# Side-chain swaps in a minibinder against a hemerythrin domain protein

The target, a hemerythrin domain-containing protein from a Planctomycetaceae bacterium: MSRIISELEVAALKREHSALDDEIFKWRQWWEQLNEMGQPHFGEMGDRLAHFREHLSSHFEHEESQGCLSLMKHLPEKGADQAEALRKEHPQLLGELDHLISQLQQCEPAFTCWGSAREEFETFLDQLNSHEESEDALLEQLQ

The starting design, an 89-residue minibinder: SERSRFRLRFKIEYATKIYFPILLALKNRPGLSPEDREDIREIAREGYDNAISALDRHMEENGADDPEDQRIYEEGKRRIRELYDRTVA

The predicted pose of the binder on its target:
Amino acid sequence: MSRIISELEVAALKREHSALDDEIFKWRQWWEQLNEMGQPHFGEMGDRLAHFREHLSSHFEHEESQGCLSLMKHLPEKGADQAEALRKEHPQLLGELDHLISQLQQCEPAFTCWGSAREEFETFLDQLNSHEESEDALLEQLQ
Amino acid sequence: SERSRFRLRFKIEYATKIYFPILLALKNRPGLSPEDREDIREIAREGYDNAISALDRHMEENGADDPEDQRIYEEGKRRIRELYDRTVA
Repeated sequence: MSRIISELEVAALKREHSALDDEIFKWRQWWEQLNEMGQPHFGEMGDRLAHFREHLSSHFEHEESQGCLSLMKHLPEKGADQAEALRKEHPQLLGELDHLISQLQQCEPAFTCWGSAREEFETFLDQLNSHEESEDALLEQLQ
Repeated sequence: SERSRFRLRFKIEYATKIYFPILLALKNRPGLSPEDREDIREIAREGYDNAISALDRHMEENGADDPEDQRIYEEGKRRIRELYDRTVA
């Protein structure tokens, strides 16, 4: 039982990270195109970020499930501690994304937020990439 | 709403593009023990039941009245059932 469940969970988490990586790549491309055009469409950006927020939150909920907690118990103590520390980053990452979404939804006139919003978004994406890389390293130990 | 519809689609895609495809790949590996084969069938049934329950709950909570959401929900259940059937066959 536990071997098949463990293989399923590791494979599922890796595919979820790949899907998030694809979205991060598309976000960086889209922001770069908007930056070059000089006319951001903040309403659509807010909606797309809210969808990304739902995707990220669902992924974090899966990582916080009993199944994934049980999986992480197979790590050595140092790895299990790192897994717990990474899970504690989830509310901070969602909070930063929520702040960005709120900033974009309330920015009037829209141009006044662009520089700050872009900088905060790129910082958030860097932090998320680092978080996911650390989780991928732990998943490799479980294979 | 669009957020609600996105969540509905996300649940369906997780089941059809991640969960069941991985189980089907595991089922098709050579050298599985009889215990491994039974585990896969049990896991598939539990996953199927959980996926259908999640979709049913979503519709109860968010809008059985929207014809497009009904179409997405019905098609999603059909696709999940097809993958489940293949996994346990």

The site spanned two helical stretches of the target. One offered a nonpolar patch of Ile4, Ile5, Leu8, Ala11 and Ala12, bordered by Arg3, Glu7, Arg15 and Glu16. The other, more polar, included His51, Glu54, His55 and Ser58. The binder's first helix touched both, while its second covered target Ile4 and Ile5.

Every structure and outcome here came from computation, not from an assay. Each mutant was made from, and compared with, the best design so far, called the template.

## 1. Arg29Lys

Relative to the template, Arg29Lys made the predicted interaction much weaker. Binder Arg29, in a loop, had formed a salt bridge with target Glu7 while lying near target Arg3. The mutant could not be placed reliably. Lysine keeps the charge, so arginine's reach or its forked hydrogen-bonding group may have mattered.

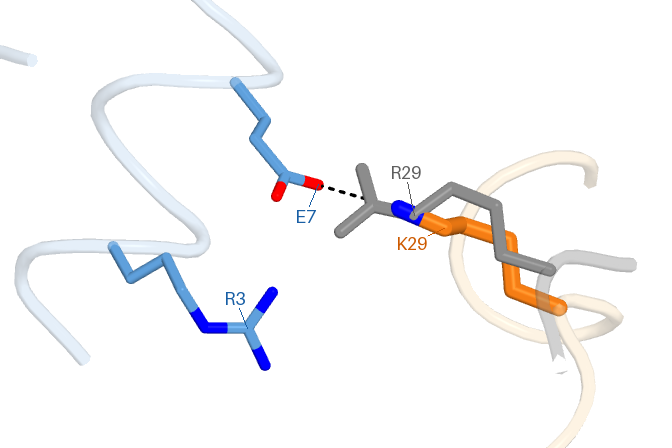
Arg29Lys beside target Arg3 and Glu7, with the old side chain gray, the new one orange and target residues blue. These views use one predicted model apiece and draw its polar contacts as dashes; the text follows the consensus of the predictions, so the two can differ.

## 2. Tyr19Val

For Tyr19Val, the prediction was a large loss of binding. Tyr19, on the binder's first helix, had rested against target Leu8, and with valine no trustworthy complex emerged. The short, branched side chain probably could not reach far enough to cover the leucine.

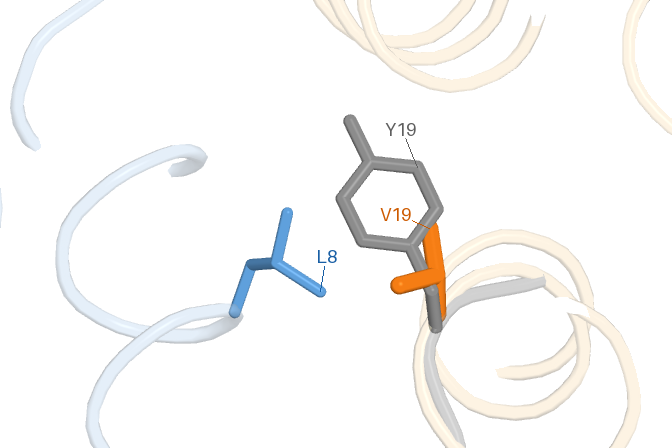
Tyr19Val near target Leu8, with the mutant laid onto the template's pose.

## 3. Pro21Lys

The Pro21Lys mutant was expected to bind far less tightly. Binder Pro21 had only grazed target Arg15, too little contact to explain why the docking became uncertain. Lysine may have repelled the arginine, or removing proline may have reshaped the first helix.

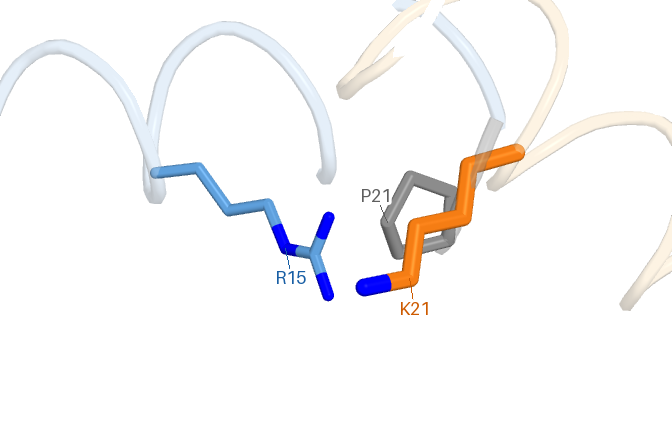
Pro21Lys beside target Arg15.

## 4. Ile40Leu

Bearing Ile40Leu, the binder was predicted to hold the target much more weakly. Ile40, on its second helix, had packed against target Ile4, whereas the leucine version found no dependable binding mode. The two residues are equal in size and similarly hydrophobic, which suggested that the position of the branch mattered.

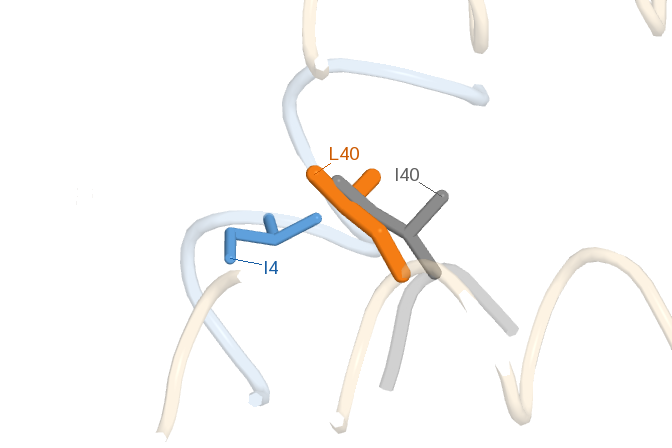
Ile40Leu beside target Ile4.

## 5. Leu26Ile

With Leu26Ile, computed affinity went up. Near the end of the binder's first helix, isoleucine lay against target Glu7 and Leu8 just as leucine had. The gains came elsewhere: binder Arg3 packed against target Glu54, Phe6 reached target His55, and Tyr14 hydrogen-bonded to target His62. Moving the branch may have let the whole helix settle differently. This mutant became the template.

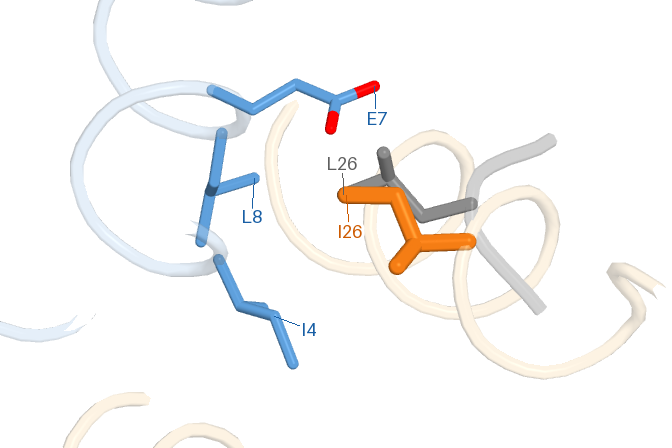
Leu26Ile among target Ile4, Glu7 and Leu8.

## 6. Ile22Tyr

Against the new template, Ile22Tyr greatly weakened the modelled interaction. Binder Ile22 had sat in the middle of the first helix's footprint on the nonpolar patch, touching target Leu8, Ala11, Ala12 and Arg15. No convincing complex was found with tyrosine, whose ring was probably too bulky for such a close approach.

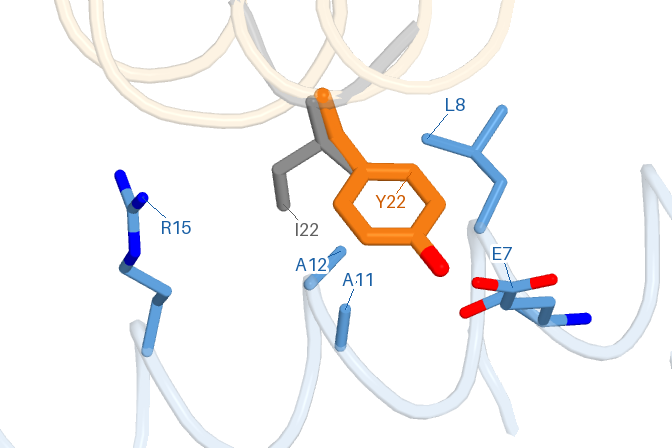
Ile22Tyr among target Glu7, Leu8, Ala11, Ala12 and Arg15, with the mutant laid onto the template's pose.

## 7. Ile22Ser and Leu23Ile

Together, Ile22Ser and Leu23Ile were predicted to reduce binding sharply. Serine put a small polar group where binder Ile22 had covered the nonpolar patch, while neighboring Leu23 had only brushed target Ile4 and Leu8. The mutant's placement was unreliable. Serine seemed the likelier cause, but the swaps were not separated.

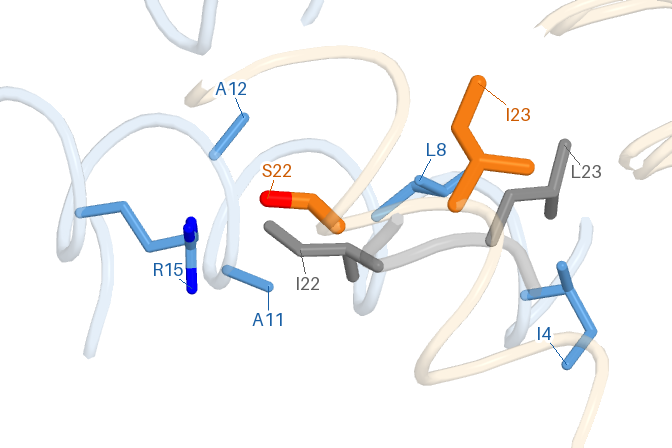
Ile22Ser and Leu23Ile near target Ile4, Leu8, Ala11, Ala12 and Arg15.

## 8. Ile26Gln

On its own, Ile26Gln was expected to loosen binding a great deal. Binder Ile26 had leaned on target Glu7 and Leu8, and glutamine left the complex poorly defined. Since both leucine and isoleucine had supported an interface, a polar amide was probably a poor cover for Leu8.

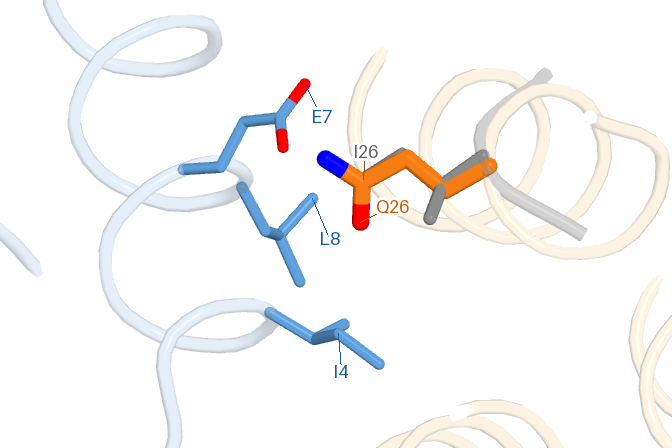
Ile26Gln near target Ile4, Glu7 and Leu8, with the mutant laid onto the template's pose.

## 9. Lys17Glu

Carrying Lys17Glu, the binder was predicted to bind more strongly. This first-helix position made a backbone hydrogen bond to target Arg15 before and after the swap, and binder Tyr14 lost its hydrogen bond to target His62, so direct contacts did not explain the gain. A negative charge may simply have suited the neighborhood of Arg15 better. The swap was kept in the template.

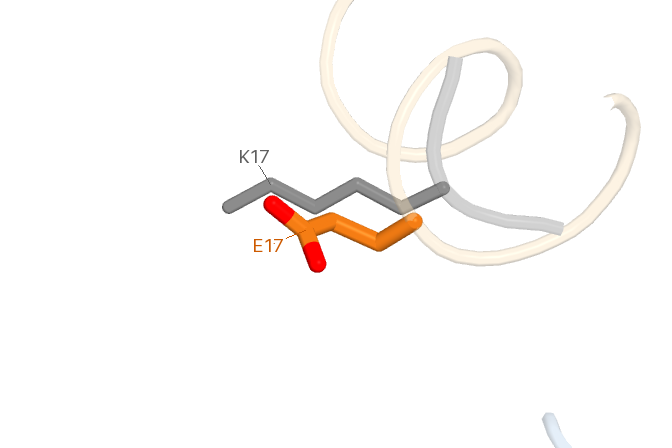
Lys17Glu, with no target residue close enough to be drawn.

## 10. Arg3Met

Computed affinity fell with Arg3Met. At the start of the first helix, binder Arg3 had formed a salt bridge with target Glu54, despite lying near target Arg53. Methionine packed against target Ala50, His51 and Glu54 instead, and binder Phe10 picked up target His62. The added packing apparently did not repay the lost charge pair.

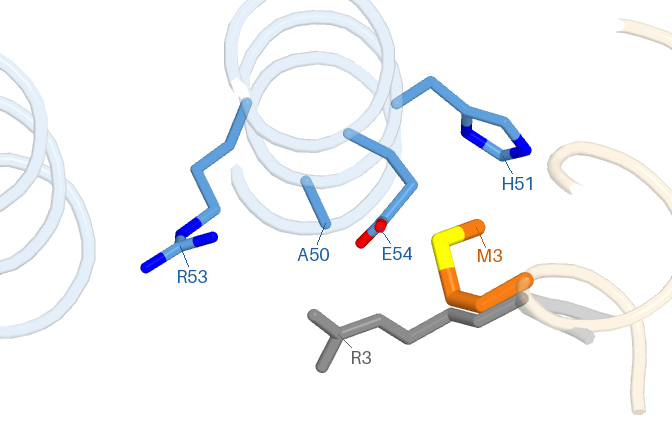
Arg3Met among target Ala50, His51, Arg53 and Glu54.

## 11. Phe6Asn and Tyr19Lys

Phe6Asn with Tyr19Lys left the predicted interaction about as strong as the template's. Binder Phe6 had covered target His51, Glu54 and His55, whereas asparagine only skimmed the first two. Lys19 preserved the packing against target Leu8 and added a salt bridge to target Glu9. Binder Phe10 also gained target His51 and Glu54, and binder Lys11 paired with target Glu61. Gains and losses may have cancelled, and neither swap was kept.

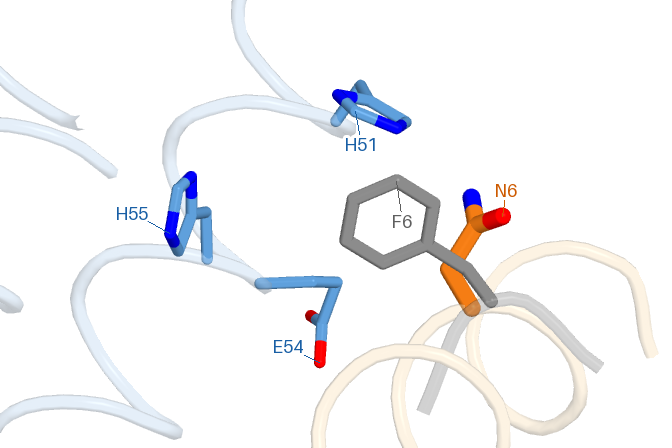
Phe6Asn beside target His51, Glu54 and His55.

## 12. Phe10Leu and Glu17Met

The prediction for Phe10Leu with Glu17Met was a steep drop in binding. Binder Phe10 had lain against target His55 and Ser58, and Glu17 had bonded through its backbone to target Arg15. The mutant had no credible docking. Either leucine's fit or the loss of the negative charge could have been responsible.

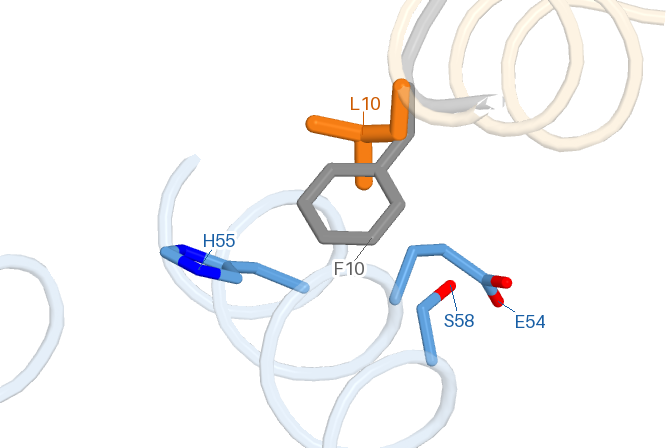
Phe10Leu near target Glu54, His55 and Ser58, with the mutant laid onto the template's pose.

## 13. Ile22Ala

Taken alone, Ile22Ala was expected to bind far less tightly. Alanine still touched target Ala11 and Ala12 but no longer reached Leu8, and binder Glu17 lost its backbone bond to target Arg15. Binder Phe10, Ile18 and Pro21 gained contacts with target His62, Glu16 and Arg15, respectively. In this setting, those seemed poor compensation for the lost packing on Leu8.

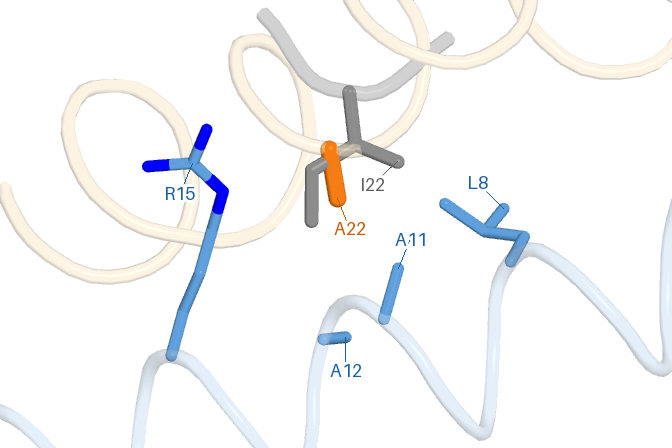
Ile22Ala among target Leu8, Ala11, Ala12 and Arg15.

## 14. Arg3Leu and Leu23Met

With Arg3Leu and Leu23Met, the binder's modelled hold on the target was much weaker. Leucine could not replace binder Arg3's salt bridge to target Glu54, while Leu23 had made only marginal contact with target Leu8. No reliable arrangement emerged. This agreed with Arg3Met, though the swap at position 23 may have contributed.

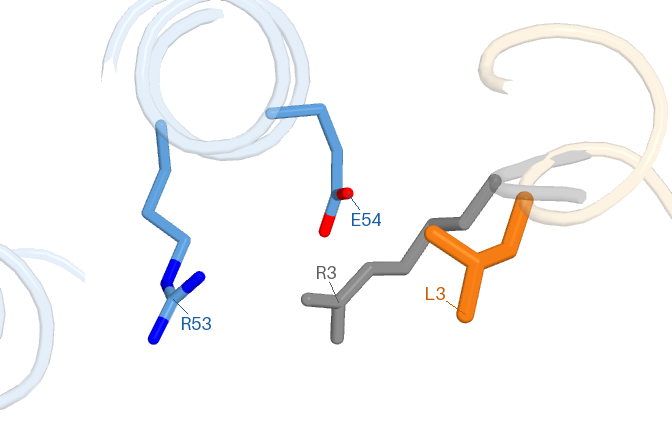
Arg3Leu near target Arg53 and Glu54, with the mutant laid onto the template's pose.

## 15. Asp36Tyr

Asp36Tyr sent predicted affinity far down. Asp36, on the binder's second helix, had paired with target Arg3 and packed against target Ile4. Tyrosine removed the charge and added bulk, either of which might explain why the mutant could not be docked convincingly.

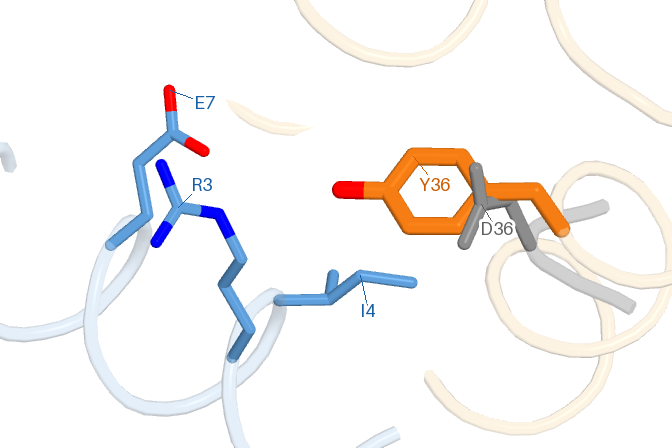
Asp36Tyr near target Arg3, Ile4 and Glu7.

## 16. Phe10Ile and Ile22Ala

Relative to the template, Phe10Ile with Ile22Ala strengthened the predicted interaction. Binder Ile10 packed against target Glu54 and His55, where phenylalanine had touched His55 and Ser58. Ala22 kept only target Ala11, but binder Leu23 now covered target Leu8 and Ile18 reached target Glu16. Binder Glu17 lost its backbone bond to target Arg15, and Ile40 its contact with target Ile4.

Ile22Ala alone had fared badly on the same template, so Phe10Ile made the difference in that background, although it was never tried by itself. Perhaps the helix shifted enough for Leu23 to take over on Leu8. Both swaps entered the template.

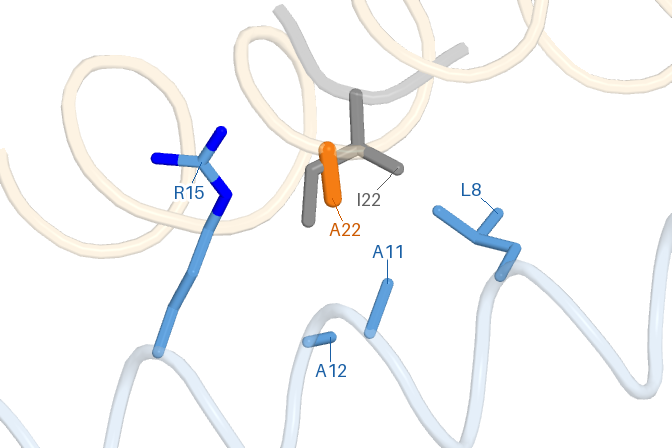
Ile22Ala, one of the two swaps, among target Leu8, Ala11, Ala12 and Arg15.

## 17. Asp36Met

Asp36Met was predicted to cost a great deal of binding. Binder Asp36 had retained its contacts with target Arg3 and Ile4, and methionine left the pose in doubt. Since this flexible side chain fared as poorly as tyrosine, the missing salt bridge was the simplest shared explanation.

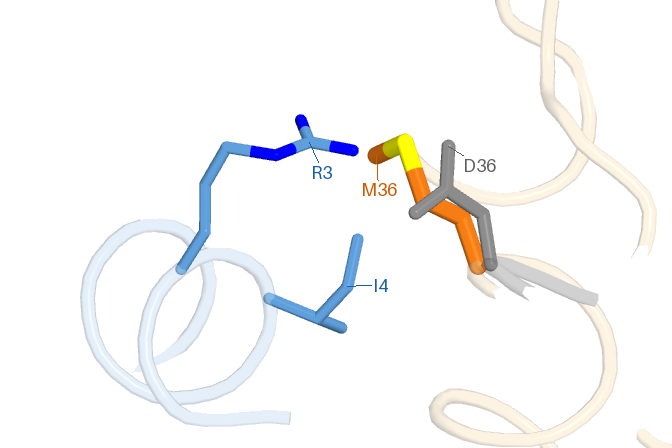
Asp36Met near target Arg3 and Ile4, with the mutant laid onto the template's pose.

## 18. Phe6Ile

The Phe6Ile mutant was expected to bind much less tightly. Binder Phe6 had spread across target His51, Glu54 and His55, but the mutant docked differently, with Ile6 against target Phe25. The ring probably helped hold the original pose. Its earlier replacement by asparagine had been tolerated, but alongside Lys19 and with Phe10 available to cover the same surface.

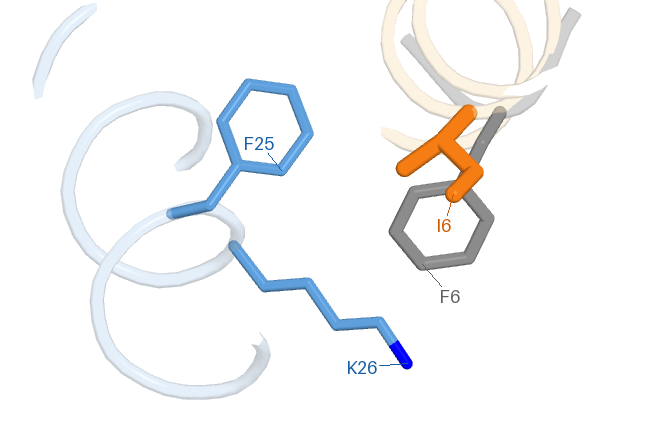
Phe6Ile near target Phe25 and Lys26, with the old binder laid onto the new pose.

## 19. Glu17Lys and Ala25Leu

Bearing Glu17Lys and Ala25Leu, the binder was predicted to bind less strongly. Lys17 regained the backbone hydrogen bond to target Arg15, which Glu17 had only grazed. Binder position 25 stayed at the fringe of Arg15, and Ala22 gained target Ala12. The contacts did not explain the decline. It fitted the earlier preference for glutamate at 17, but Leu25 could not be excluded.

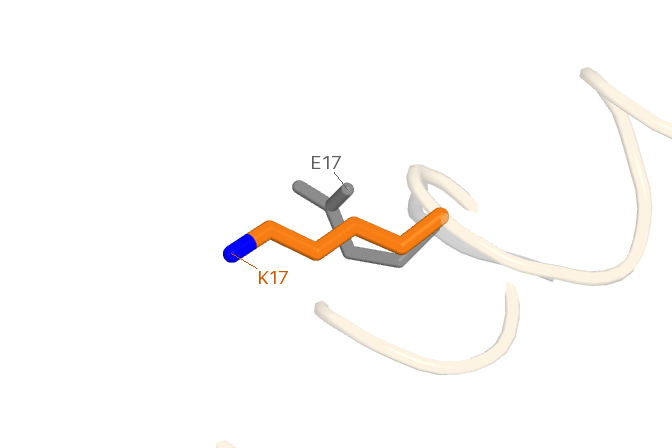
Glu17Lys, with no target residue near enough to be shown.

## What the target wants from a binder

The best design was mutant 16, carrying Phe10Ile, Lys17Glu, Ile22Ala and Leu26Ile. It had a confidently modelled interface and was predicted to bind far better than the start.

Its sequence: SERSRFRLRIKIEYATEIYFPALLAIKNRPGLSPEDREDIREIAREGYDNAISALDRHMEENGADDPEDQRIYEEGKRRIRELYDRTVA

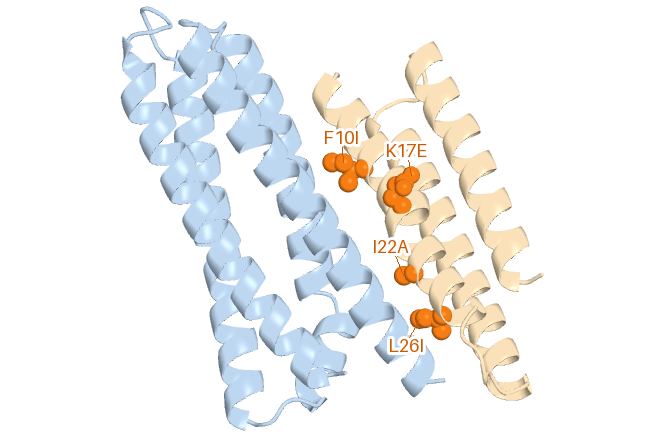
The final complex, with the target pale blue, the binder pale orange and side chains that differ from the start as orange spheres.

On the nonpolar patch, the predictions favored closely fitted hydrophobic side chains. Binder Tyr19, Leu23 and Ile26 covered target Leu8, Ile18 lay over target Ala12, Arg15 and Glu16, and Ile43 met target Met1, Ile4 and Ile5. Position 19 appeared to need length, position 26 preferred isoleucine, and position 40 fared better with isoleucine than leucine. Alanine at 22 was favored only together with Ile10.

On the polar stretch, the favored design placed binder Phe6 and Ile10 against target Glu54 and His55, with Tyr14 reaching target Glu16 and His62. Around the edges, the predictions favored complementary charge: binder Arg3 and Arg7 paired with target Glu54, Arg29 with target Glu7, and Asp36 with target Arg3. Glutamate was preferred at binder position 17, even without a salt bridge.

The predictions argued against uncharged replacements at binder positions 3 and 36, a bulky ring at 22, a polar side chain at 26, isoleucine at 6, and lysine at 21 or 29. Even conservative swaps could upset this modelled interface, and a swap's value could depend on what sat three helical turns away.